# Fitting a helical minibinder to thiamine diphosphokinase

A phenylalanine sits on a surface helix of thiamine diphosphokinase from Flavobacteriia, offering its aromatic ring to an approaching protein. Beside it lie a leucine, an asparagine and an aspartate, and beyond them are short strands and an acidic loop. Our binder, a helical protein of 71 residues, lies across this patch.

Target sequence: MQIEKDNVFEGEVLLFINGLPPKEFPDVSNFERIYCTDGAYSYLKRAGIKPNIVSGDFDSLKLDEVDEDVTKVYTPNQDLTDFEKAIFLIKNDGYSNIVVFGGSGMEQDHFLGNIHSLAKYKNELSIRCFDDYGVYFFCENTTTINGFNGKILSLIPFPEATKITSTGVKYPLEEEDLGLSKRIGTRNTITEDVVEITFTSGNLLVFIQFKK

Starting binder: MTEREKELDDLSLMLWYNFEQMISLKAMAKKVSKRGDSEENKERLKALKKEYLETLARFIKAAKKFIEVAQ

Here is the predicted structure of the unmutated complex.
């Protein structure tokens, strides 16, 4: 996996979900399609962004409130979150690279549910989530991060990651384990232009804070 | 839940999602066809037909896989 500051916002599709609307919306013209959950439709409309597809159970957002040029996918299944259903829809549509907005900043249990969904798909799809502070994603077993010198890097296991080696940071790891309720790697500092992260097994959530 | 049951559940969701998209695309194509014969409308109809057929192809693939797994 390669993460570059100059193209960190680039991907195949955009997905907007019903967390906190972004303060600054991305340039949507660089994406092949725009997806949103029903709960995110209203804030996209207020921002002047028309999605290609809206999905959900349409309890609060009625189908006749949706622009006729928007594809509507009714998702009544209650075993999955709206976020996970949207990810499955995007995968079914043949896309593998998703940029997500609105995945955090509201009720904290929803955020943890979103992290669960990211972990579930980490080996099938490239999913990068943005908030008003930066980007977060599950990294691959070999990951290179470039162009973020001086920025904050956090590594959080879900629930564990083994034999982690990191370079290009103030407090590097050398074949060390991280685990929830054991040890986590929050708020490290990137000290070089190139950061390298390797690990053997588990799930490792990365946060890069580069916005104000 | 077994891996086989999980796969059948996933395939059922794929069938449903592709079906829902086909319904919505067909409805949009019908509305665009009533707006007139502009080059913009003709290009939109071509794009909608293409997306409909791609969605149908995914539906058929999932249905064939469902039958294979269910046997």
């Amino acid at each position: 996996m390669q993460i570059e500051k100059d193209n960190v916002f680039e991907g195949e599709v955009l997905l907007f979900i019903n967390g906190l609307p972004p303060k600054e919306f991305p340039d949507v013209s660089n994406f092949e399609r725009i997806y949103c959950t029903d709960g995110a439709y209203s804030y996209l409309k207020r921002a002047g962004i028309k999605p290609n597809i809206v999905s959900g159970d349409f309890d609060s957002l009625k189908l006749d409130e949706v622009d006729e040029d928007v594809t509507k996918v009714y998702t009544p299944n209650q075993d999955l979150t709206d976020f996970e259903k949207a990810i499955f829809l995007i995968k079914n549509d043949g896309y593998s690279n998703i940029v997500v907005f609105g995945g955090s900043g509201m009720e904290q249990d929803h955020f943890l549910g979103n992290i669960h969904s990211l972990a579930k798909y980490k080996n099938e799809l490239s999913i990068r989530c943005f908030d008003d502070y930066g980007v977060y994603f599950f990294c691959e077993n070999t990951t290179t991060i470039n162009g973020f010198n001086g920025k904050i890097l956090s590594l959080i296991p879900f629930p564990e990651a083994t034999k982690i080696t990191s370079t290009g940071v103030k407090y590097p790891l050398e074949e060390e384990d991280l685990g929830l309720s054991k040890r986590i790697g929050t708020r490290n500092t990137i000290t070089e232009d190139v950061v390298e992260i390797t690990f053997t097994s588990g799930n490792l959530l990365v946060f890069i804070q580069f916005k104000k | 839940m077994t891996e086989r049951e999980k796969e059948l559940d996933d395939l059922s969701l794929m069938l449903w999602y592709n079906f829902e998209q086909m319904i919505s695309l067909k409805a949009m194509a019908k509305k665009v066809s009533k707006r007139g014969d502009s080059e913009e409308n003709k290009e939109r109809l071509k794009a909608l037909k293409k997306e409909y057929l791609e969605t149908l192809a995914r539906f058929i693939k999932a249905a064939k896989k469902f039958i294979e797994v269910a046997q």

Every structure here is computed, and every verdict on binding is a prediction from the modelled interface, not a measurement.

The binder's first helix makes most of the contacts. Its D10, L13, M14 and Y17 gather around that phenylalanine, the target's F88, while its Q21 and S24 meet the target strand running from T71 to Y74. The second helix adds salt bridges. Each step edits the current lead, initially the starting binder, and is compared with it.

## The middle of the first helix

We begin with N18Y, which is predicted to be very harmful. The binder's N18 hydrogen bonds to the target's N92, and with tyrosine there the model finds no convincing pose. The ring may be too large for the space the amide fills in this arrangement.

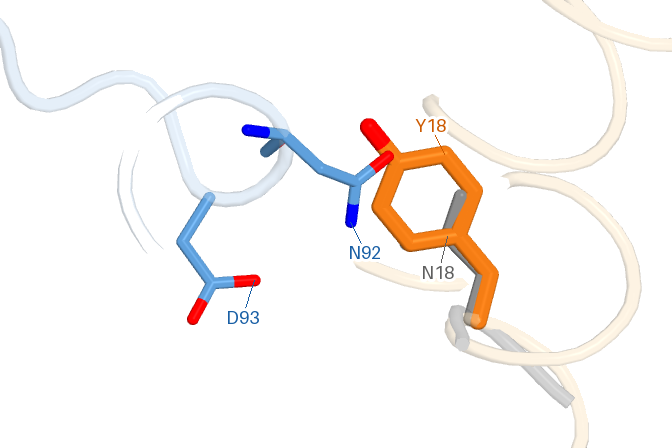
N18Y laid onto the earlier pose near target N92 and D93, with the old side chain gray, the new one orange and target residues blue. The close-ups each come from a single predicted structure, whose polar contacts are dashed; the text goes by what most predictions agree on, which may be fewer bonds.

With E20A, the modelled interaction gets weaker. The binder's E20 rests against the target's V73, whereas alanine only grazes K72, V73 and Y74. Farther along, binder K31 loses touch with target E68. Even a charged side chain can pack through its carbon stem, and alanine is probably too short to do that job.

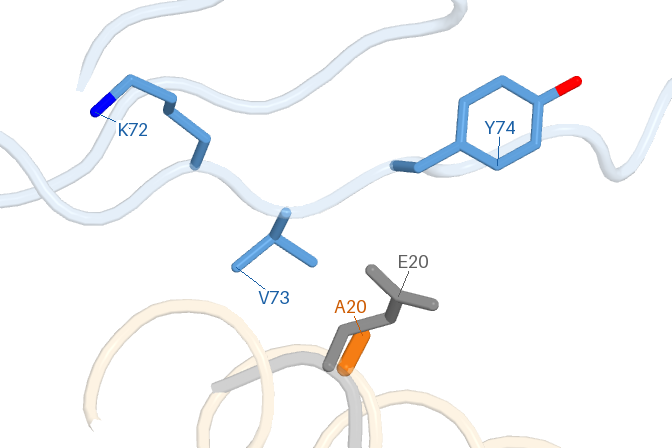
E20A beside target K72, V73 and Y74.

M14L+S24A+K30R makes the design much less likely to bind, by the model. Binder M14 lies against target F88 and N92, S24 touches target T71 and hydrogen bonds to the backbone of K72, and K30 has no lasting partner. No reliable pose emerges, and this step alone cannot assign the blame.

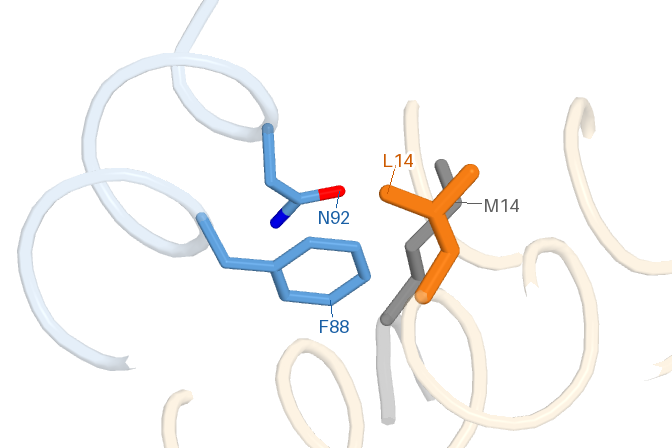
M14L with target F88 and N92.

Taken alone, S24A is predicted to be very harmful, enough to account for the previous result. Alanine is serine without its hydroxyl, so the bond to the target's K72 backbone is no longer possible. That small anchor seems to matter, since the model cannot place the binder with confidence.

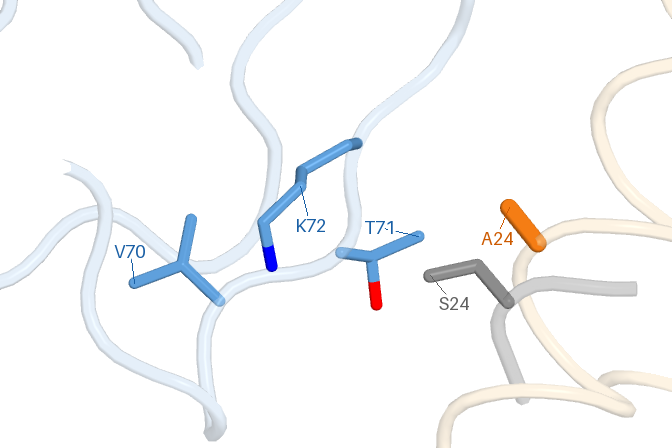
S24A next to target V70, T71 and K72.

K30R is predicted to be harmless, performing about as well as the current lead. Neither lysine nor arginine holds a steady target contact here, and the positive charge is preserved. The edit is not kept.

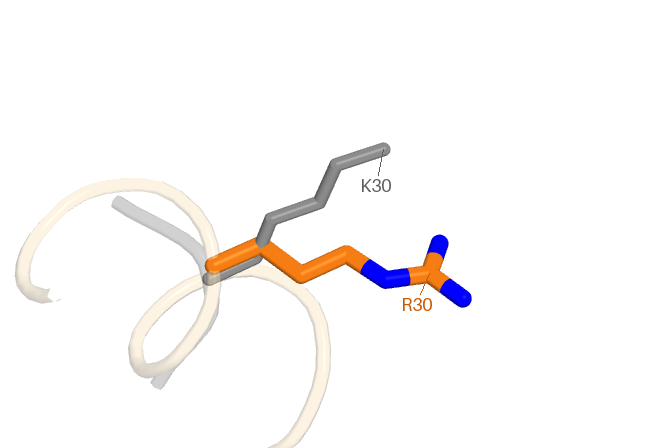
K30R, with no target residue near enough to draw.

## Where both helices meet the strands and loop

The modelled interaction gets much weaker with E51P. Binder E51, in the second helix, forms a salt bridge with target R33. Proline removes the charge and also lacks the backbone NH that a helix needs. Either effect could explain why no dependable pose remains.

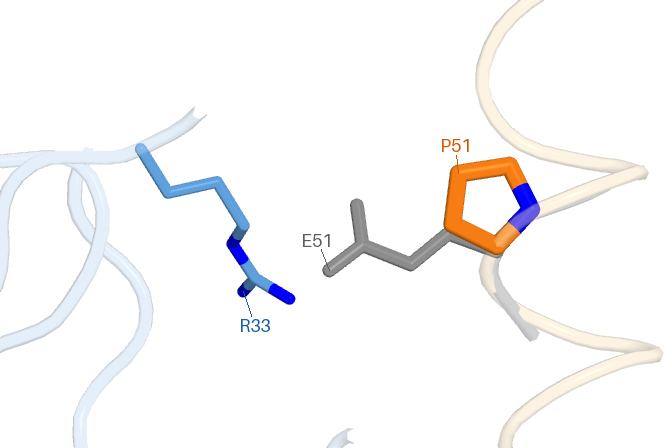
E51P laid onto the earlier pose near target R33.

M14L+Q21R+S24A leaves the design less likely to bind, by the model. The binder does dock, but in a shifted position. Its L14 keeps methionine's contacts with target F88 and N92. R21 gives up glutamine's hydrogen bond to target D93 for one to T71, and approaches the like-charged R33. A24 still touches T71 but has no hydroxyl to offer.

The shift also moves binder Y17 off target T75 and F88 and onto I53 and T71, and breaks binder W16's bond to the target's Y74 backbone. The setback is milder than with S24A alone, so the other edits may partly compensate. The starting binder remains the current lead.

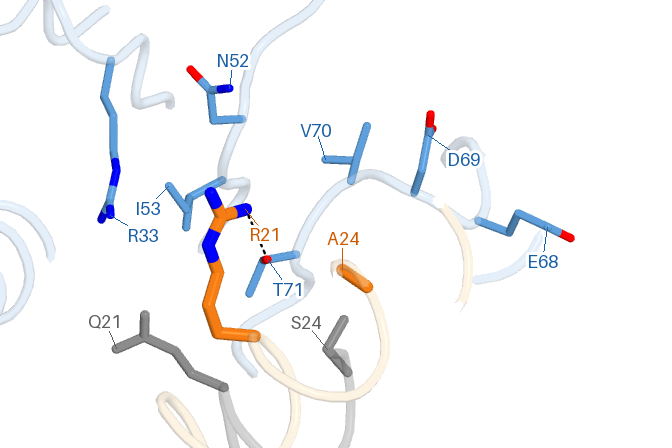
Q21R and S24A among target R33, N52, I53 and E68 through T71.

N18D+E43K+R44Q is predicted to do serious harm, and yields no trustworthy pose. Binder R44 can no longer form its salt bridge with target D69, and the N92 partner at binder position 18 becomes an acid near target D93. E43 has no steady contact to lose. Lost attraction and new repulsion are both plausible, but the edits are not separated.

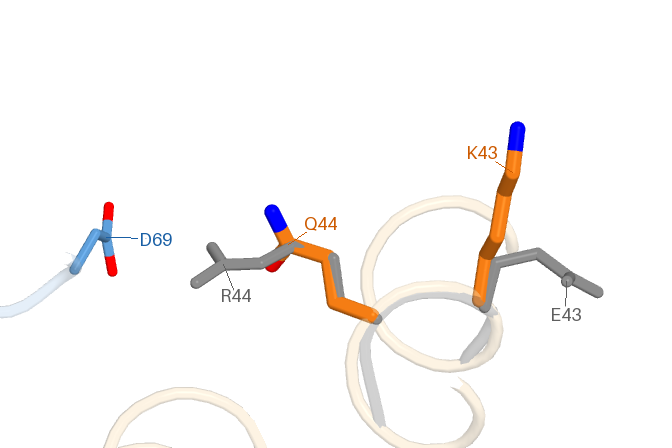
R44Q and E43K laid onto the earlier pose, with target D69.

With M14L+N18Y+Q21R, the design is more likely to bind, by the model, and becomes the current lead. The pose shifts much as it did with M14L+Q21R+S24A. Binder L14 stays against target F88 and N92, and Y18 hydrogen bonds to the backbone of N92. R21 lies along target I53 and T71, bonding to T71 and the N52 backbone despite the nearby R33.

Binder W16 again loses its bond, while L13 gains target L89 and Y17 settles among target I53, T71, V73, L89 and D93. Binder S24 now hydrogen bonds to T71. No single edit can take the credit, but N18Y, so damaging alone, is accommodated here, perhaps because the shifted helix makes room for it.

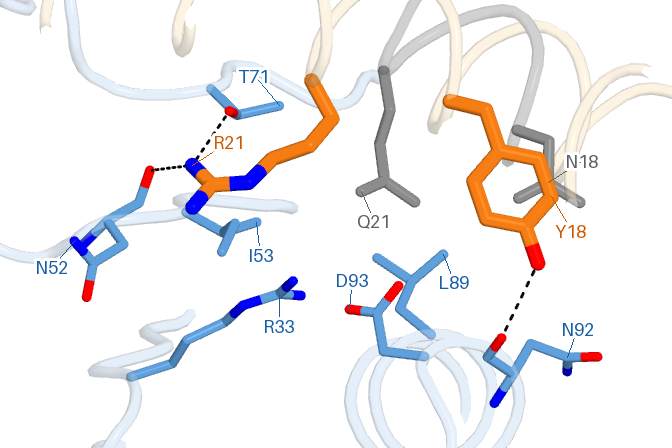
Q21R and N18Y with target R33, N52, I53, T71, L89, N92 and D93.

## The faces against F88 and T71

Applied to this new lead, L14Y+S24L+E51A makes the modelled interaction much weaker. It puts a larger ring against target F88, removes the hydroxyl that bonds to target T71 and deletes the salt bridge to target R33. The model settles on no clear pose, and any of these changes could contribute.

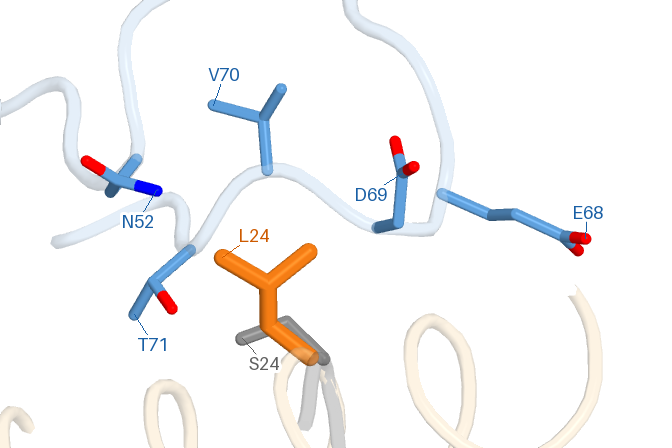
S24L laid onto the earlier pose near target N52 and E68 through T71.

Y17E+K31R+R58K is predicted to be highly damaging, with no credible docking. K31R and R58K keep the binder's positive charges near target D69 and D93. Y17E is more drastic, replacing a ring that sits among hydrophobic residues and bonds to target D93 with an acid that could repel it. That makes Y17E the natural suspect, though it is not tested alone.

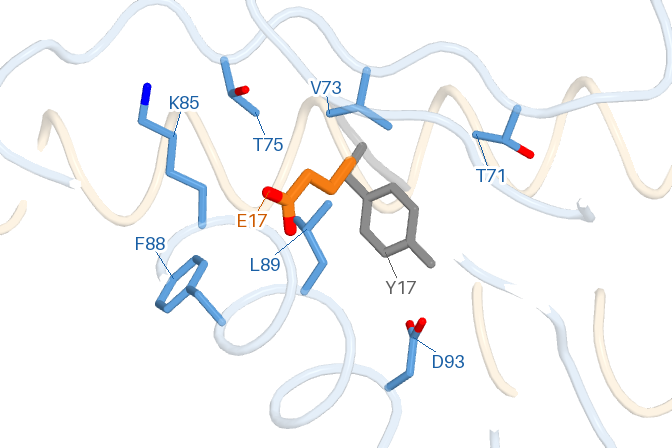
Y17E laid onto the earlier pose among target T71, V73, F88, L89 and D93.

On its own, S24L makes binding much less likely, by the model. Leucine still touches target D69, V70 and T71, but cannot hydrogen bond to T71. Binder R21 comes off target I53, and binder A27 leaves target E68 and D69. A new salt bridge from binder K31 to target E68 does not make up the difference. Together with S24A, this suggests that the position needs its hydroxyl, and that leucine's bulk may also push the helix away.

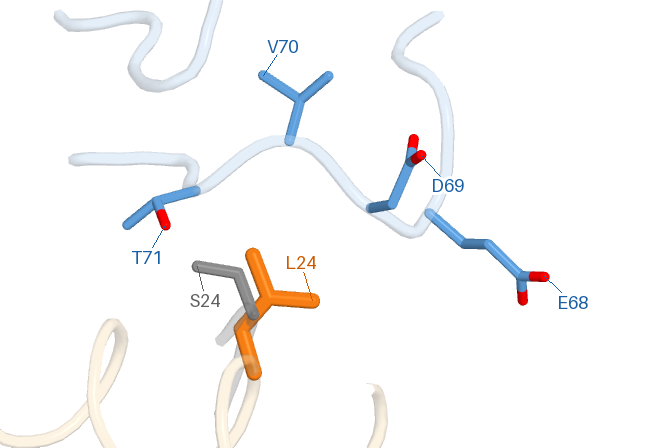
S24L against target E68, D69, V70 and T71.

For L14G, the prediction is severe harm, and no pose is well supported. Glycine leaves no side chain to cover target F88 and N92, as both leucine and methionine do. Its flexibility may also loosen the binder's helix.

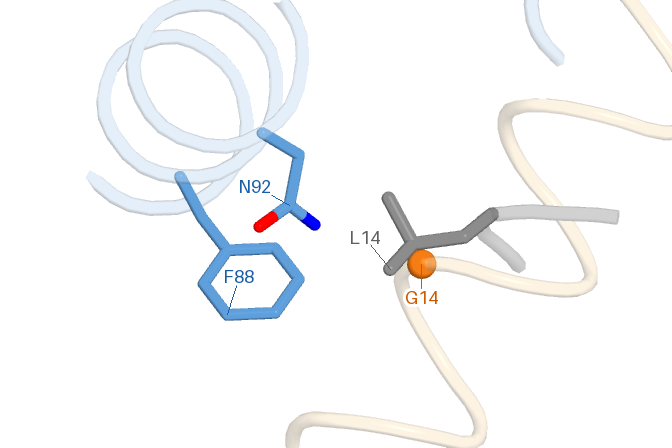
L14G facing target F88 and N92.

The modelled interaction weakens sharply with Y18F+R21N+E51N. Phenylalanine lacks the hydroxyl for bonding to the target's N92 backbone, asparagine at 21 has far less reach toward target N52 and T71, and asparagine at 51 has no charge to pair with target R33. The binder finds no reliable placement, and the individual costs are unknown.

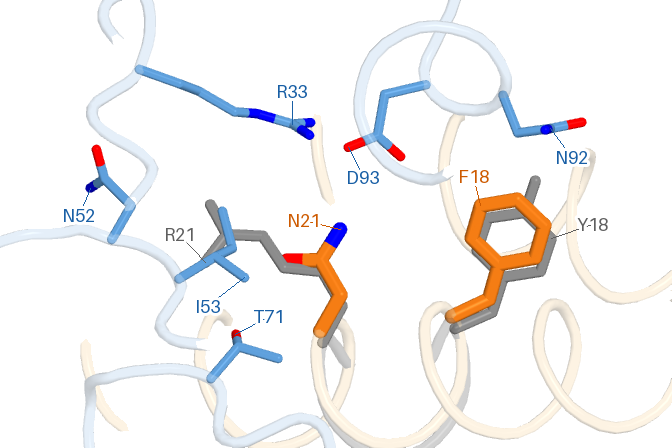
R21N and Y18F laid onto the earlier pose near target R33, N52, I53, T71, N92 and D93.

## The N-terminus and the body of the first helix

M1K is predicted to be helpful and joins the current lead. The binder's M1 has no steady contact, and lysine only brushes the target's D79. Elsewhere, binder R58 gains a salt bridge with target D93. Attraction to the acidic D79 may contribute, but so faint a contact does not fully explain the gain.

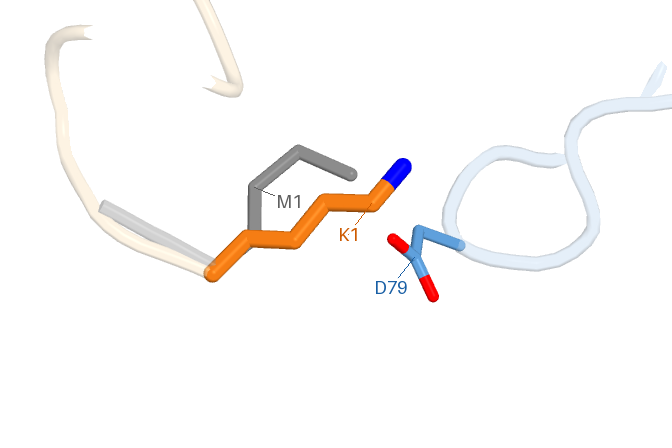
M1K near target D79.

L14Q+Y17R+S24K leaves the design far less likely to bind, by the model. It places a polar amide against target F88, a charge where the binder's tyrosine meets target I53, V73 and L89, and a long lysine where serine fits against target T71. No convincing pose survives, and the damage cannot be divided among the edits.

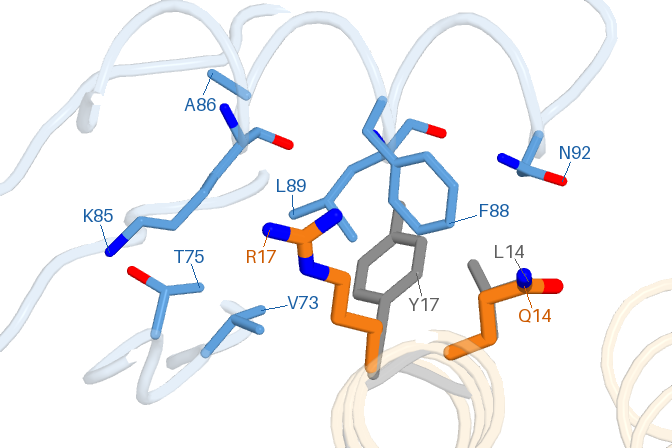
Y17R and L14Q laid onto the earlier pose near target V73, T75, F88, L89 and N92.

## What this surface asks of a binder

The best design carries M1K+M14L+N18Y+Q21R. By the model, it is much more likely to bind than the starting binder, and its interface is predicted with confidence.

Final binder: KTEREKELDDLSLLLWYYFERMISLKAMAKKVSKRGDSEENKERLKALKKEYLETLARFIKAAKKFIEVAQ

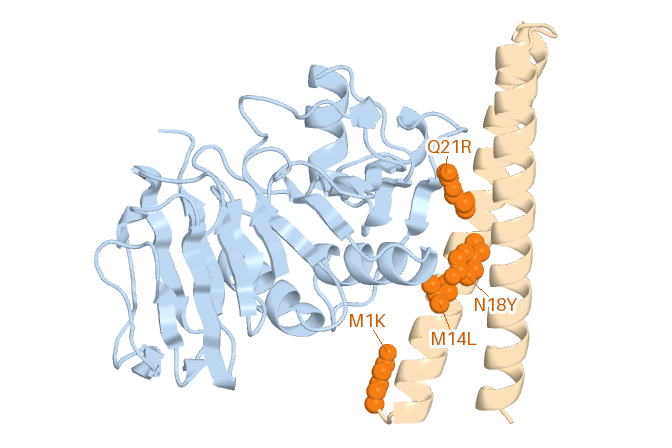
The final complex, with the target pale blue, the binder pale orange and side chains that differ from the start as orange spheres.

The predictions favor a helix that covers the target's F88 and L89 with hydrophobic side chains: leucine at binder position 13, and leucine or methionine at 14. Tyrosine at 17 combines packing with a hydrogen bond to target D93. At 24, serine is favored, small enough to fit against target T71 and able to hydrogen bond there. Tyrosine at 18 and arginine at 21 reach the target backbone at N92 and N52, but their support comes as a set with L14.

Around this core, the favored design pairs opposite charges: binder K31 with target D69, E51 with target R33, and R58 with target D93. Lysine is also preferred at position 1.

The predictions argue against glycine at 14, alanine or leucine at 24, proline at 51 and, in the starting pose, alanine at 20 or tyrosine alone at 18. Charges at 17 also look risky, although they appear only alongside other edits.